The target was an AraC-type ligand binding domain-containing HTH transcription regulator from Mesorhizobium sp.

Target sequence: MQQGPSSLMVAALRSIDHLPLEHRDKAWLDWFEELSLSASVDDQPIPRGTMHLRAANATTRLADVSGTPQRIVPMRRDHGILFALIVAGRGRLVAPHQAFDLADGDMMVLGTADDWSMTFRSDFRAFILQAAAGPLGARLGRSGIRLPKVLGV

Starting minibinder sequence: MKKKKKRRARLLFILLNFVSGLKKPSEVKNIPSDEDKEEVVEFLEDFENEDFEKVLKKLFKYFYEFVKEVF

All structures and effects on binding below are a prediction model's presumably reasonable estimates, not measurements.

The first design, p.Phe66Met, was computed to be neutral. In binder helix 4, methionine lay against target Leu62 as phenylalanine had, suggesting that this contact did not need a ring. The starting design remained the current lead.

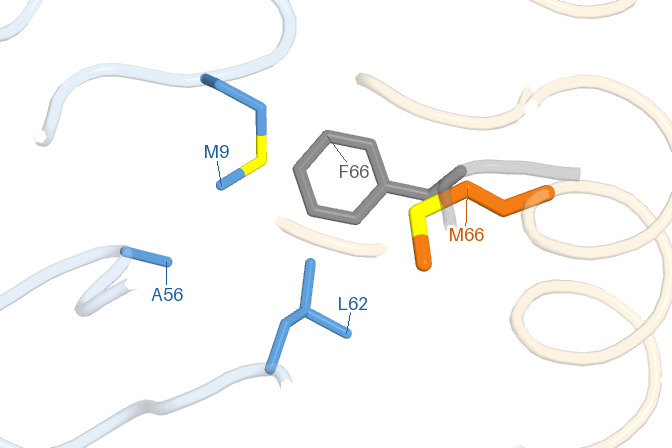
The p.Phe66Met edit near target Met9, Ala56 and Leu62, with the old side chain gray, the new one orange and target residues blue. Dashes in these pictures mark polar contacts in a single prediction; the text goes by what most predictions agree on, which may be fewer bonds.

Together, p.Tyr64Trp and p.Val67Ile were computed to be unfavorable and were dropped. Ile67 kept valine's contact with target Phe127, but Trp64 held only target Leu85, whereas tyrosine had reached both. Binder Phe60 also lost Leu85, so the added bulk may have disturbed the seating of helix 4.

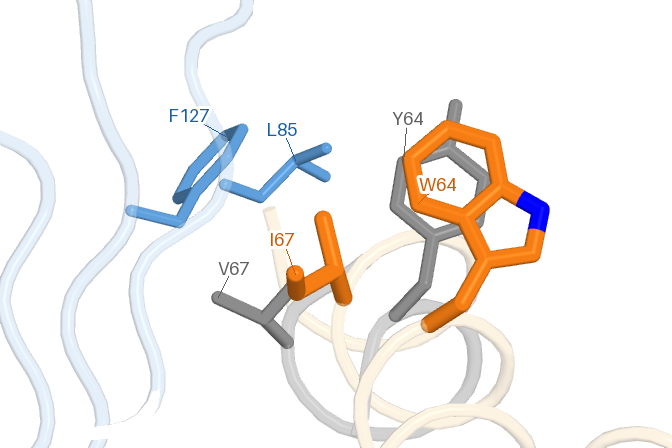
The p.Tyr64Trp and p.Val67Ile edits beside target Leu85 and Phe127.

For p.Phe71Asn, the computed effect was negligible, and the current lead stood. The terminal phenylalanine had covered a patch including target His52, Arg54 and Leu62; asparagine made no stable contact. The binder shifted, and new contacts, such as its Val19 with target Phe83, may have compensated.

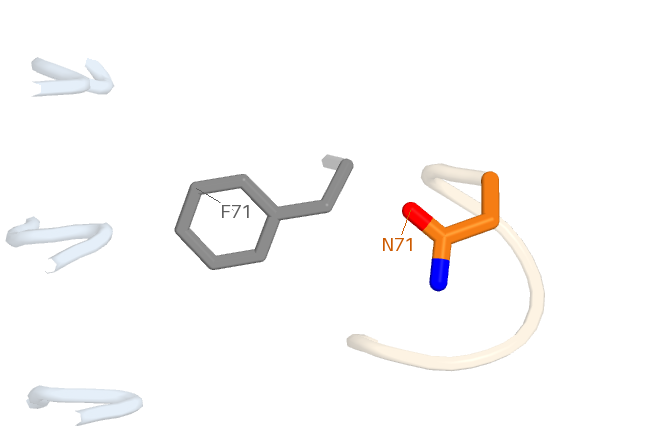
The p.Phe71Asn edit, with the old binder superimposed on the new pose.

The p.Ser20Met edit in helix 1 was computed to be unfavorable and was not kept. Serine had only grazed target Pro135 and Leu136, whereas methionine rested on target Ala132 and Ala133. Binder Phe60 lost target Leu85, hinting that the longer side chain was accommodated at a cost elsewhere.

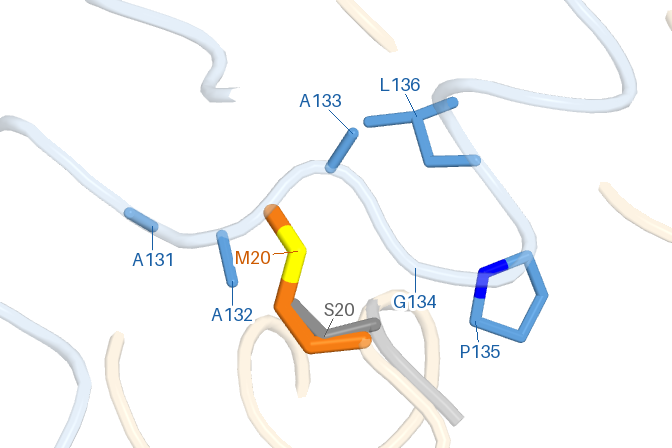
The p.Ser20Met edit near target Ala132, Ala133, Pro135 and Leu136, with the old binder superimposed on the new pose.

Pairing p.Leu59Ile with p.Phe60Ala was computed to be favorable, giving a new current lead. Residue 59 stayed on target Phe83, while Ala60 kept only Phe83 and Met107 from phenylalanine's broad footprint on the target. The pose shifted, bringing binder Phe13, Ser20 and Leu56 against target Leu62, Ala132 and Leu140, respectively. Removing the ring may have let the helices settle, although neither edit was tested alone.

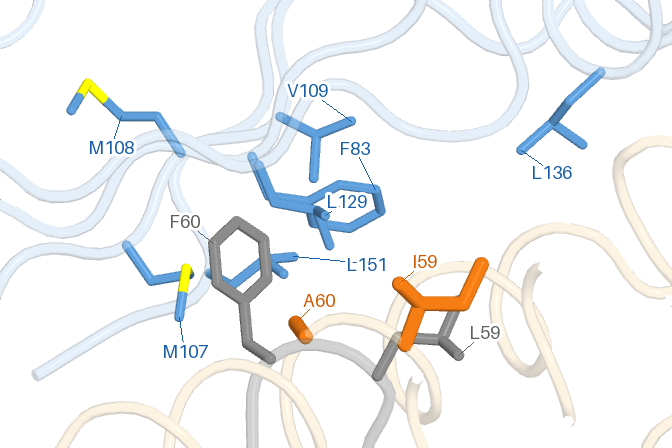
The p.Phe60Ala and p.Leu59Ile edits near target Phe83, Met107 and Leu151.

On its own, p.Ala60Val was computed to be strongly unfavorable, so alanine stayed. Valine added target Leu151 to alanine's contacts, but binder Phe13 and Ser20 lost their new partners. The adjusted pose apparently left little room for a branched side chain here.

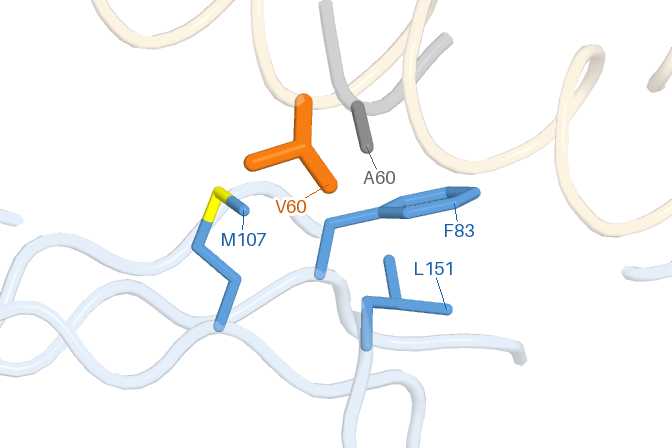
The p.Ala60Val edit beside target Phe83, Met107 and Leu151.

The design with p.Ser20Asn and p.Phe63Gln was computed to be highly unfavorable and was discarded. Asn20 only skimmed target Ala132, where serine had rested. Phe63 had filled a hydrophobic site including target Phe83, Met107, Phe127 and Leu129. Glutamine hydrogen-bonded to the Phe83 backbone but covered less of the site, a plausible source of the penalty.

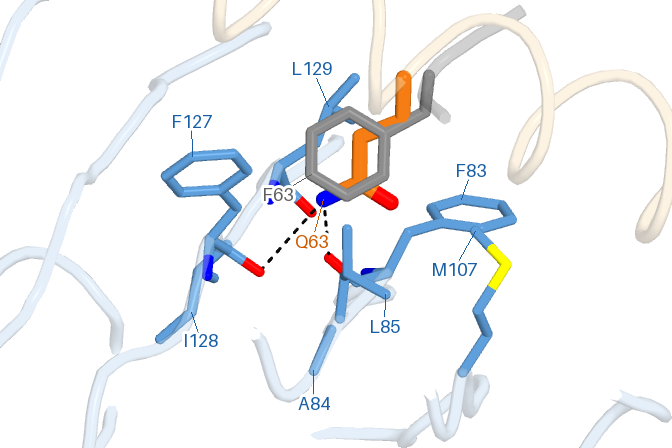
The p.Phe63Gln edit among target Phe83, Met107, Phe127 and Leu129.

With p.Ser20Thr, the computed effect was favorable, and this design became the current lead. Threonine exchanged serine's contact with target Ala132 for contacts with target Thr59 and Ala131, including a hydrogen bond to Thr59. Binder Val19 gained a backbone hydrogen bond with target Leu136, and binder Phe47 reached target Pro135 and Leu136. A compact side chain offering both hydroxyl and methyl groups seemed to suit this partly polar site.

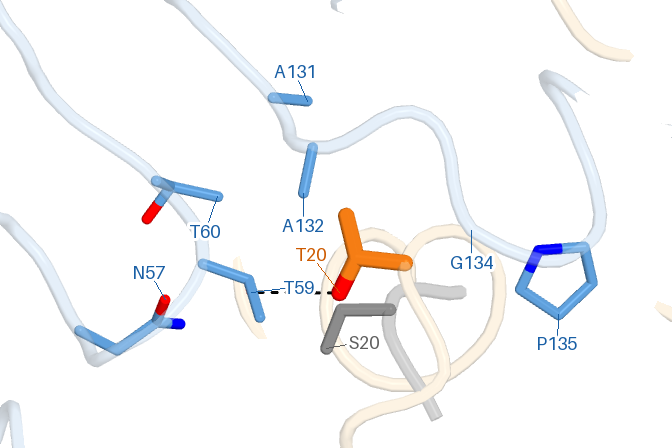
The p.Ser20Thr edit near target Thr59, Ala131 and Ala132.

Combining p.Phe47Val, p.Ile59Phe and p.Val67His was computed to be very unfavorable; none was retained. Phe47 in helix 3 had lain across target Pro135, Leu136 and Arg139, but valine scarcely reached Arg139. Phe59 added target Leu129, and His67 lost target Leu85. The binder moved and lost the hydrogen bonds of its Val19 and Thr20, with no single edit clearly responsible.

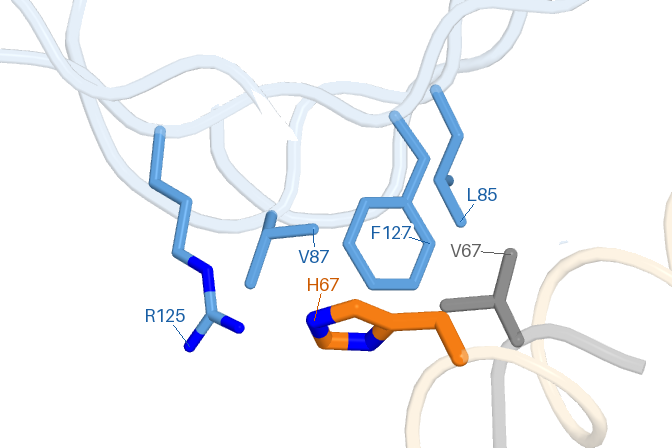
The p.Val67His edit near target Leu85 and Phe127.

A design carrying p.Val19Asp, p.Glu53Lys, p.Ala60Ser and p.Phe66Tyr was computed to be markedly unfavorable and was set aside. In a shifted pose, residue 19 left target Leu136 to hydrogen-bond with target Thr59. Charge reversal at 53 removed the salt bridge to target Lys149, Ser60 only brushed alanine's partners, and Tyr66 kept target Leu62. Lost hydrophobic and ionic pairing may both have contributed.

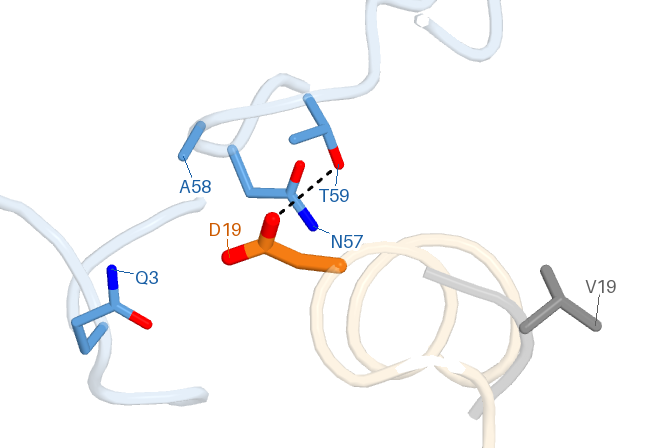
The p.Val19Asp edit near target Asn57 and Thr59, with the old binder superimposed on the new pose.

The edits p.Phe13Thr, p.Leu22Glu and p.Phe47Glu were computed to be strongly unfavorable as a set, leaving the current lead unchanged. Residue 13 left target Ala56 and Leu62 for Pro5, and loop residue 22 left target Asn57 and Thr59 for hydrogen bonds to Ser6 and Ser7. Glu47 formed no salt bridge despite nearby target arginines. The new polar contacts of the displaced binder apparently could not replace its hydrophobic ones.

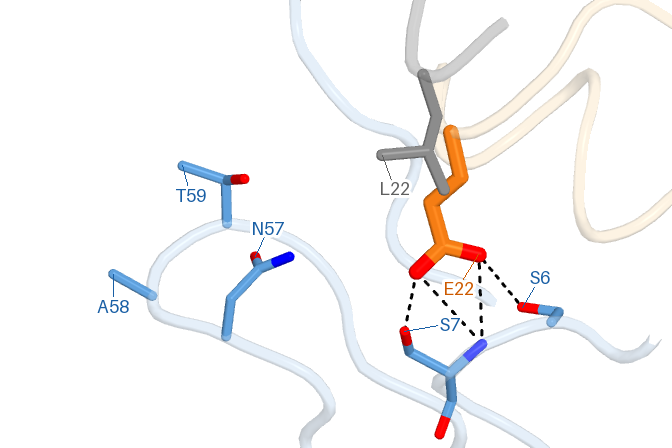
The p.Leu22Glu edit near target Ser6, Ser7, Asn57 and Thr59.

The p.Tyr64Lys edit was computed to make little difference and was not adopted at this point. Lysine gave up tyrosine's contact with target Leu85 but stayed against target Val153 and hydrogen-bonded to its backbone, perhaps an even trade.

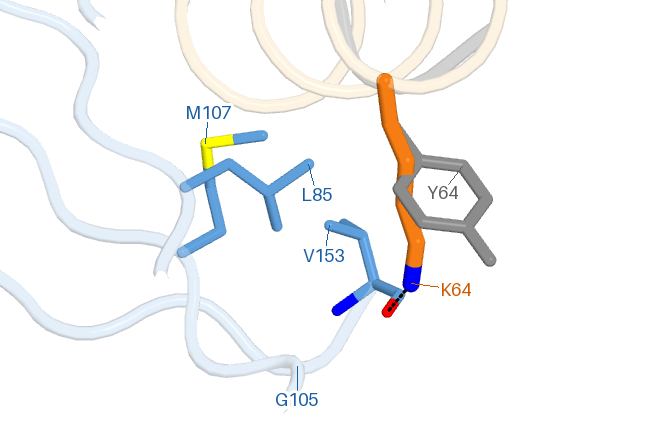
The p.Tyr64Lys edit near target Leu85 and Val153.

Introduced together, p.Asn17Gly, p.Phe52Leu, p.Tyr64Lys and p.Phe71Tyr were computed to be favorable, and all entered the current lead. Gly17 lost asparagine's hydrogen bond to target Asn57, and Leu52 kept only target Arg139 and Leu140 from a wider patch. Lys64 bonded to the target Val153 backbone while retaining Leu85, and Tyr71 added target Arg125 to Phe127. Binder Glu53 and Ala60 gained contact with target Lys149 and Val153, respectively. Since Lys64 alone had been neutral, the benefit probably involved the other edits.

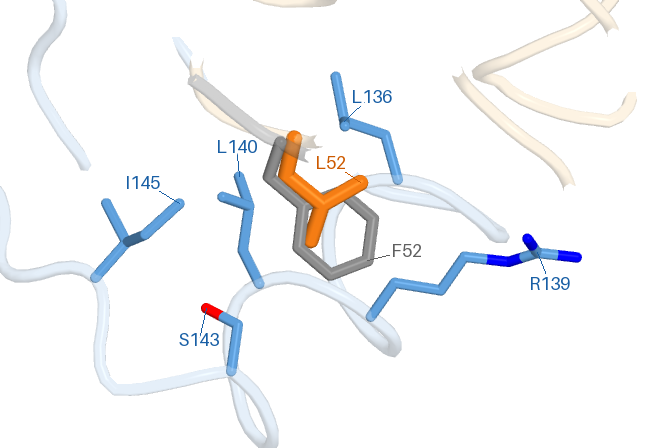
The p.Phe52Leu edit near target Leu136, Arg139, Leu140 and Ile145.

The computed effect of p.Leu12Gln, p.Phe13Ala, p.Phe47Met and p.Phe66Arg was highly unfavorable, and the design was abandoned. Residues 12, 13 and 66 were left without stable contacts, the latter two having lain against target Ala56 and Thr60, and Leu62, respectively. Met47 kept only a backbone hydrogen bond to target Arg139. Removing several aromatic anchors at once probably let the binder slide.

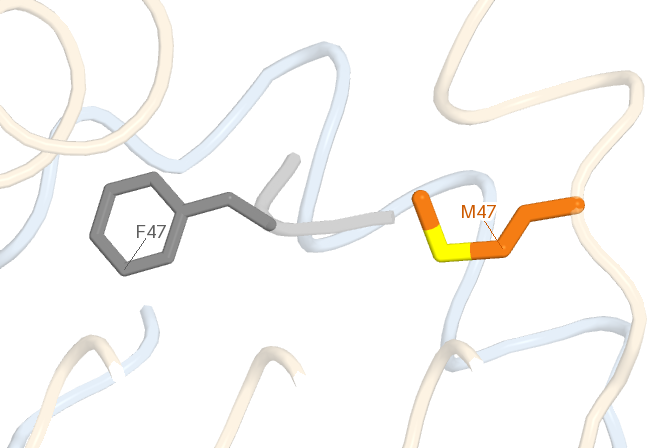
The p.Phe47Met edit, with the old binder superimposed on the new pose.

Jointly, p.Leu16Ile, p.Thr20Gln and p.Ala60Arg were computed to be very unfavorable and were rejected. Residue 16 moved from target Thr60 and Leu129 to Ala56, and Gln20 bonded to target Asn57 and Thr60 instead of Thr59. Arg60 left target Phe83 and bonded to the backbone of target Gly105 and Leu151. The altered pose was consistent with limited room at binder positions 20 and 60.

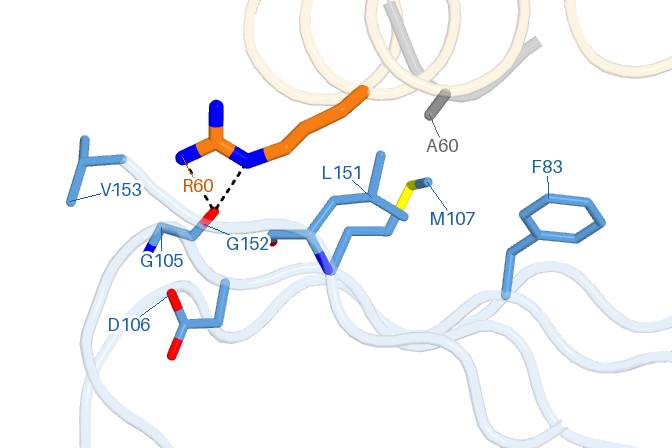
The p.Ala60Arg edit near target Gly105, Met107 and Leu151.

The design bearing p.Leu22Ile, p.Glu48Asp, p.Leu52Phe and p.Lys64Tyr was computed to be unfavorable, so the current lead was kept. Ile22 and Phe52 touched more of the target than their predecessors. However, the shorter Asp48 lost the salt bridge to target Arg139, which binder Glu50 took up at the expense of target Arg142, and Tyr64 lost the hydrogen bond to target Val153. These polar losses may have outweighed the wider packing.

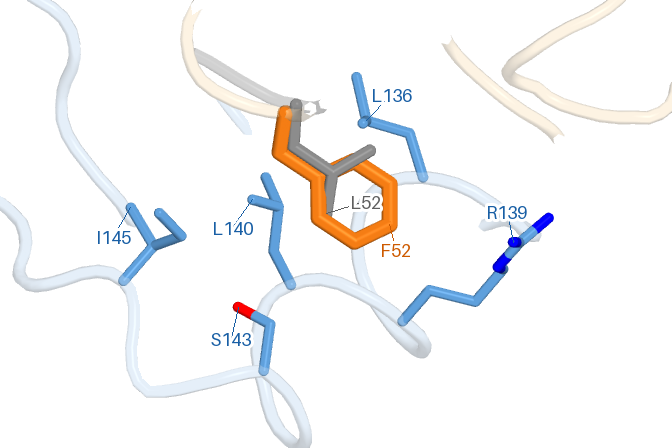
The p.Leu52Phe edit near target Leu136, Arg139, Leu140 and Ile145.

The combination of p.Leu15Tyr, p.Ser26Glu and p.Glu69Asp was computed to be favorable and became the current lead. These positions, in helices 1, 2 and 4, had no stable target contact before or after, so the contacts did not explain the gain.

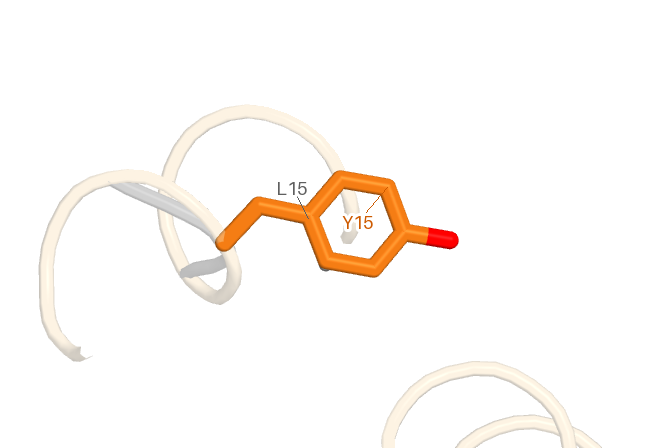
The p.Leu15Tyr edit, with no target residue close enough to be drawn.

For p.Thr20Pro, p.Phe47Tyr and p.Glu53Ile, the outcome was computed to be strongly unfavorable, and none was kept. Pro20 lost threonine's contacts, including the hydrogen bond to target Thr59, and may have distorted helix 1. Tyr47 retained only the backbone bond to target Arg139, while Ile53 still touched target Lys149 but could not form a salt bridge. The pose shifted, and binder Phe13 and Leu16 lost their partners.

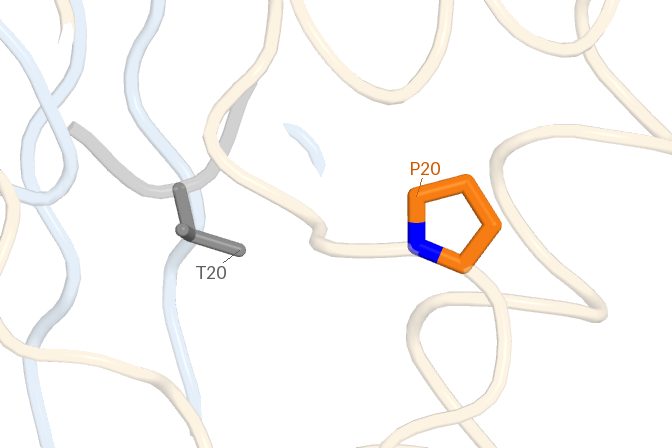
The p.Thr20Pro edit, with the old binder superimposed on the new pose.

The best design overall was the lead that had acquired Tyr15, Glu26 and Asp69. It was computed to be far more favorable than the start, with a confidently predicted interface.

Its sequence was: MKKKKKRRARLLFIYLGFVTGLKKPEEVKNIPSDEDKEEVVEFLEDFENEDLEKVLKKIAKYFKEFVKDVY

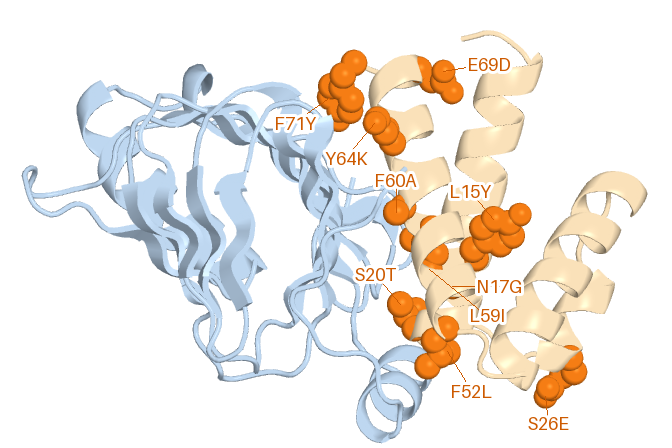
The final complex, with the target pale blue, the binder pale orange and side chains that differ from the start as orange spheres.

Overall, the predictions favored a hydrophobic helix 4 face, with binder Leu56, Ile59, Ala60, Phe63 and Val67 over the target surface formed by Phe83, Leu85, Met107, Phe127 and Leu129. They also favored nonpolar Phe13, Leu16 and Val19 in helix 1, and Phe47 against target Pro135, Leu136 and Arg139. Single edits gave the clearest preferences: alanine over valine at binder position 60, and threonine, bonded to target Thr59, over serine or methionine at 20. At the rim, binder Glu48, Glu50 and Glu53 paired with target Arg139, Arg142 and Lys149, respectively, while binder positions 64, 66 and 71 tolerated some substitution. The predictions disfavored added bulk at 20 and 60 and, on evidence from combined edits only, polar replacements of the hydrophobic anchors, replacement of Phe47 and loss of the salt bridges.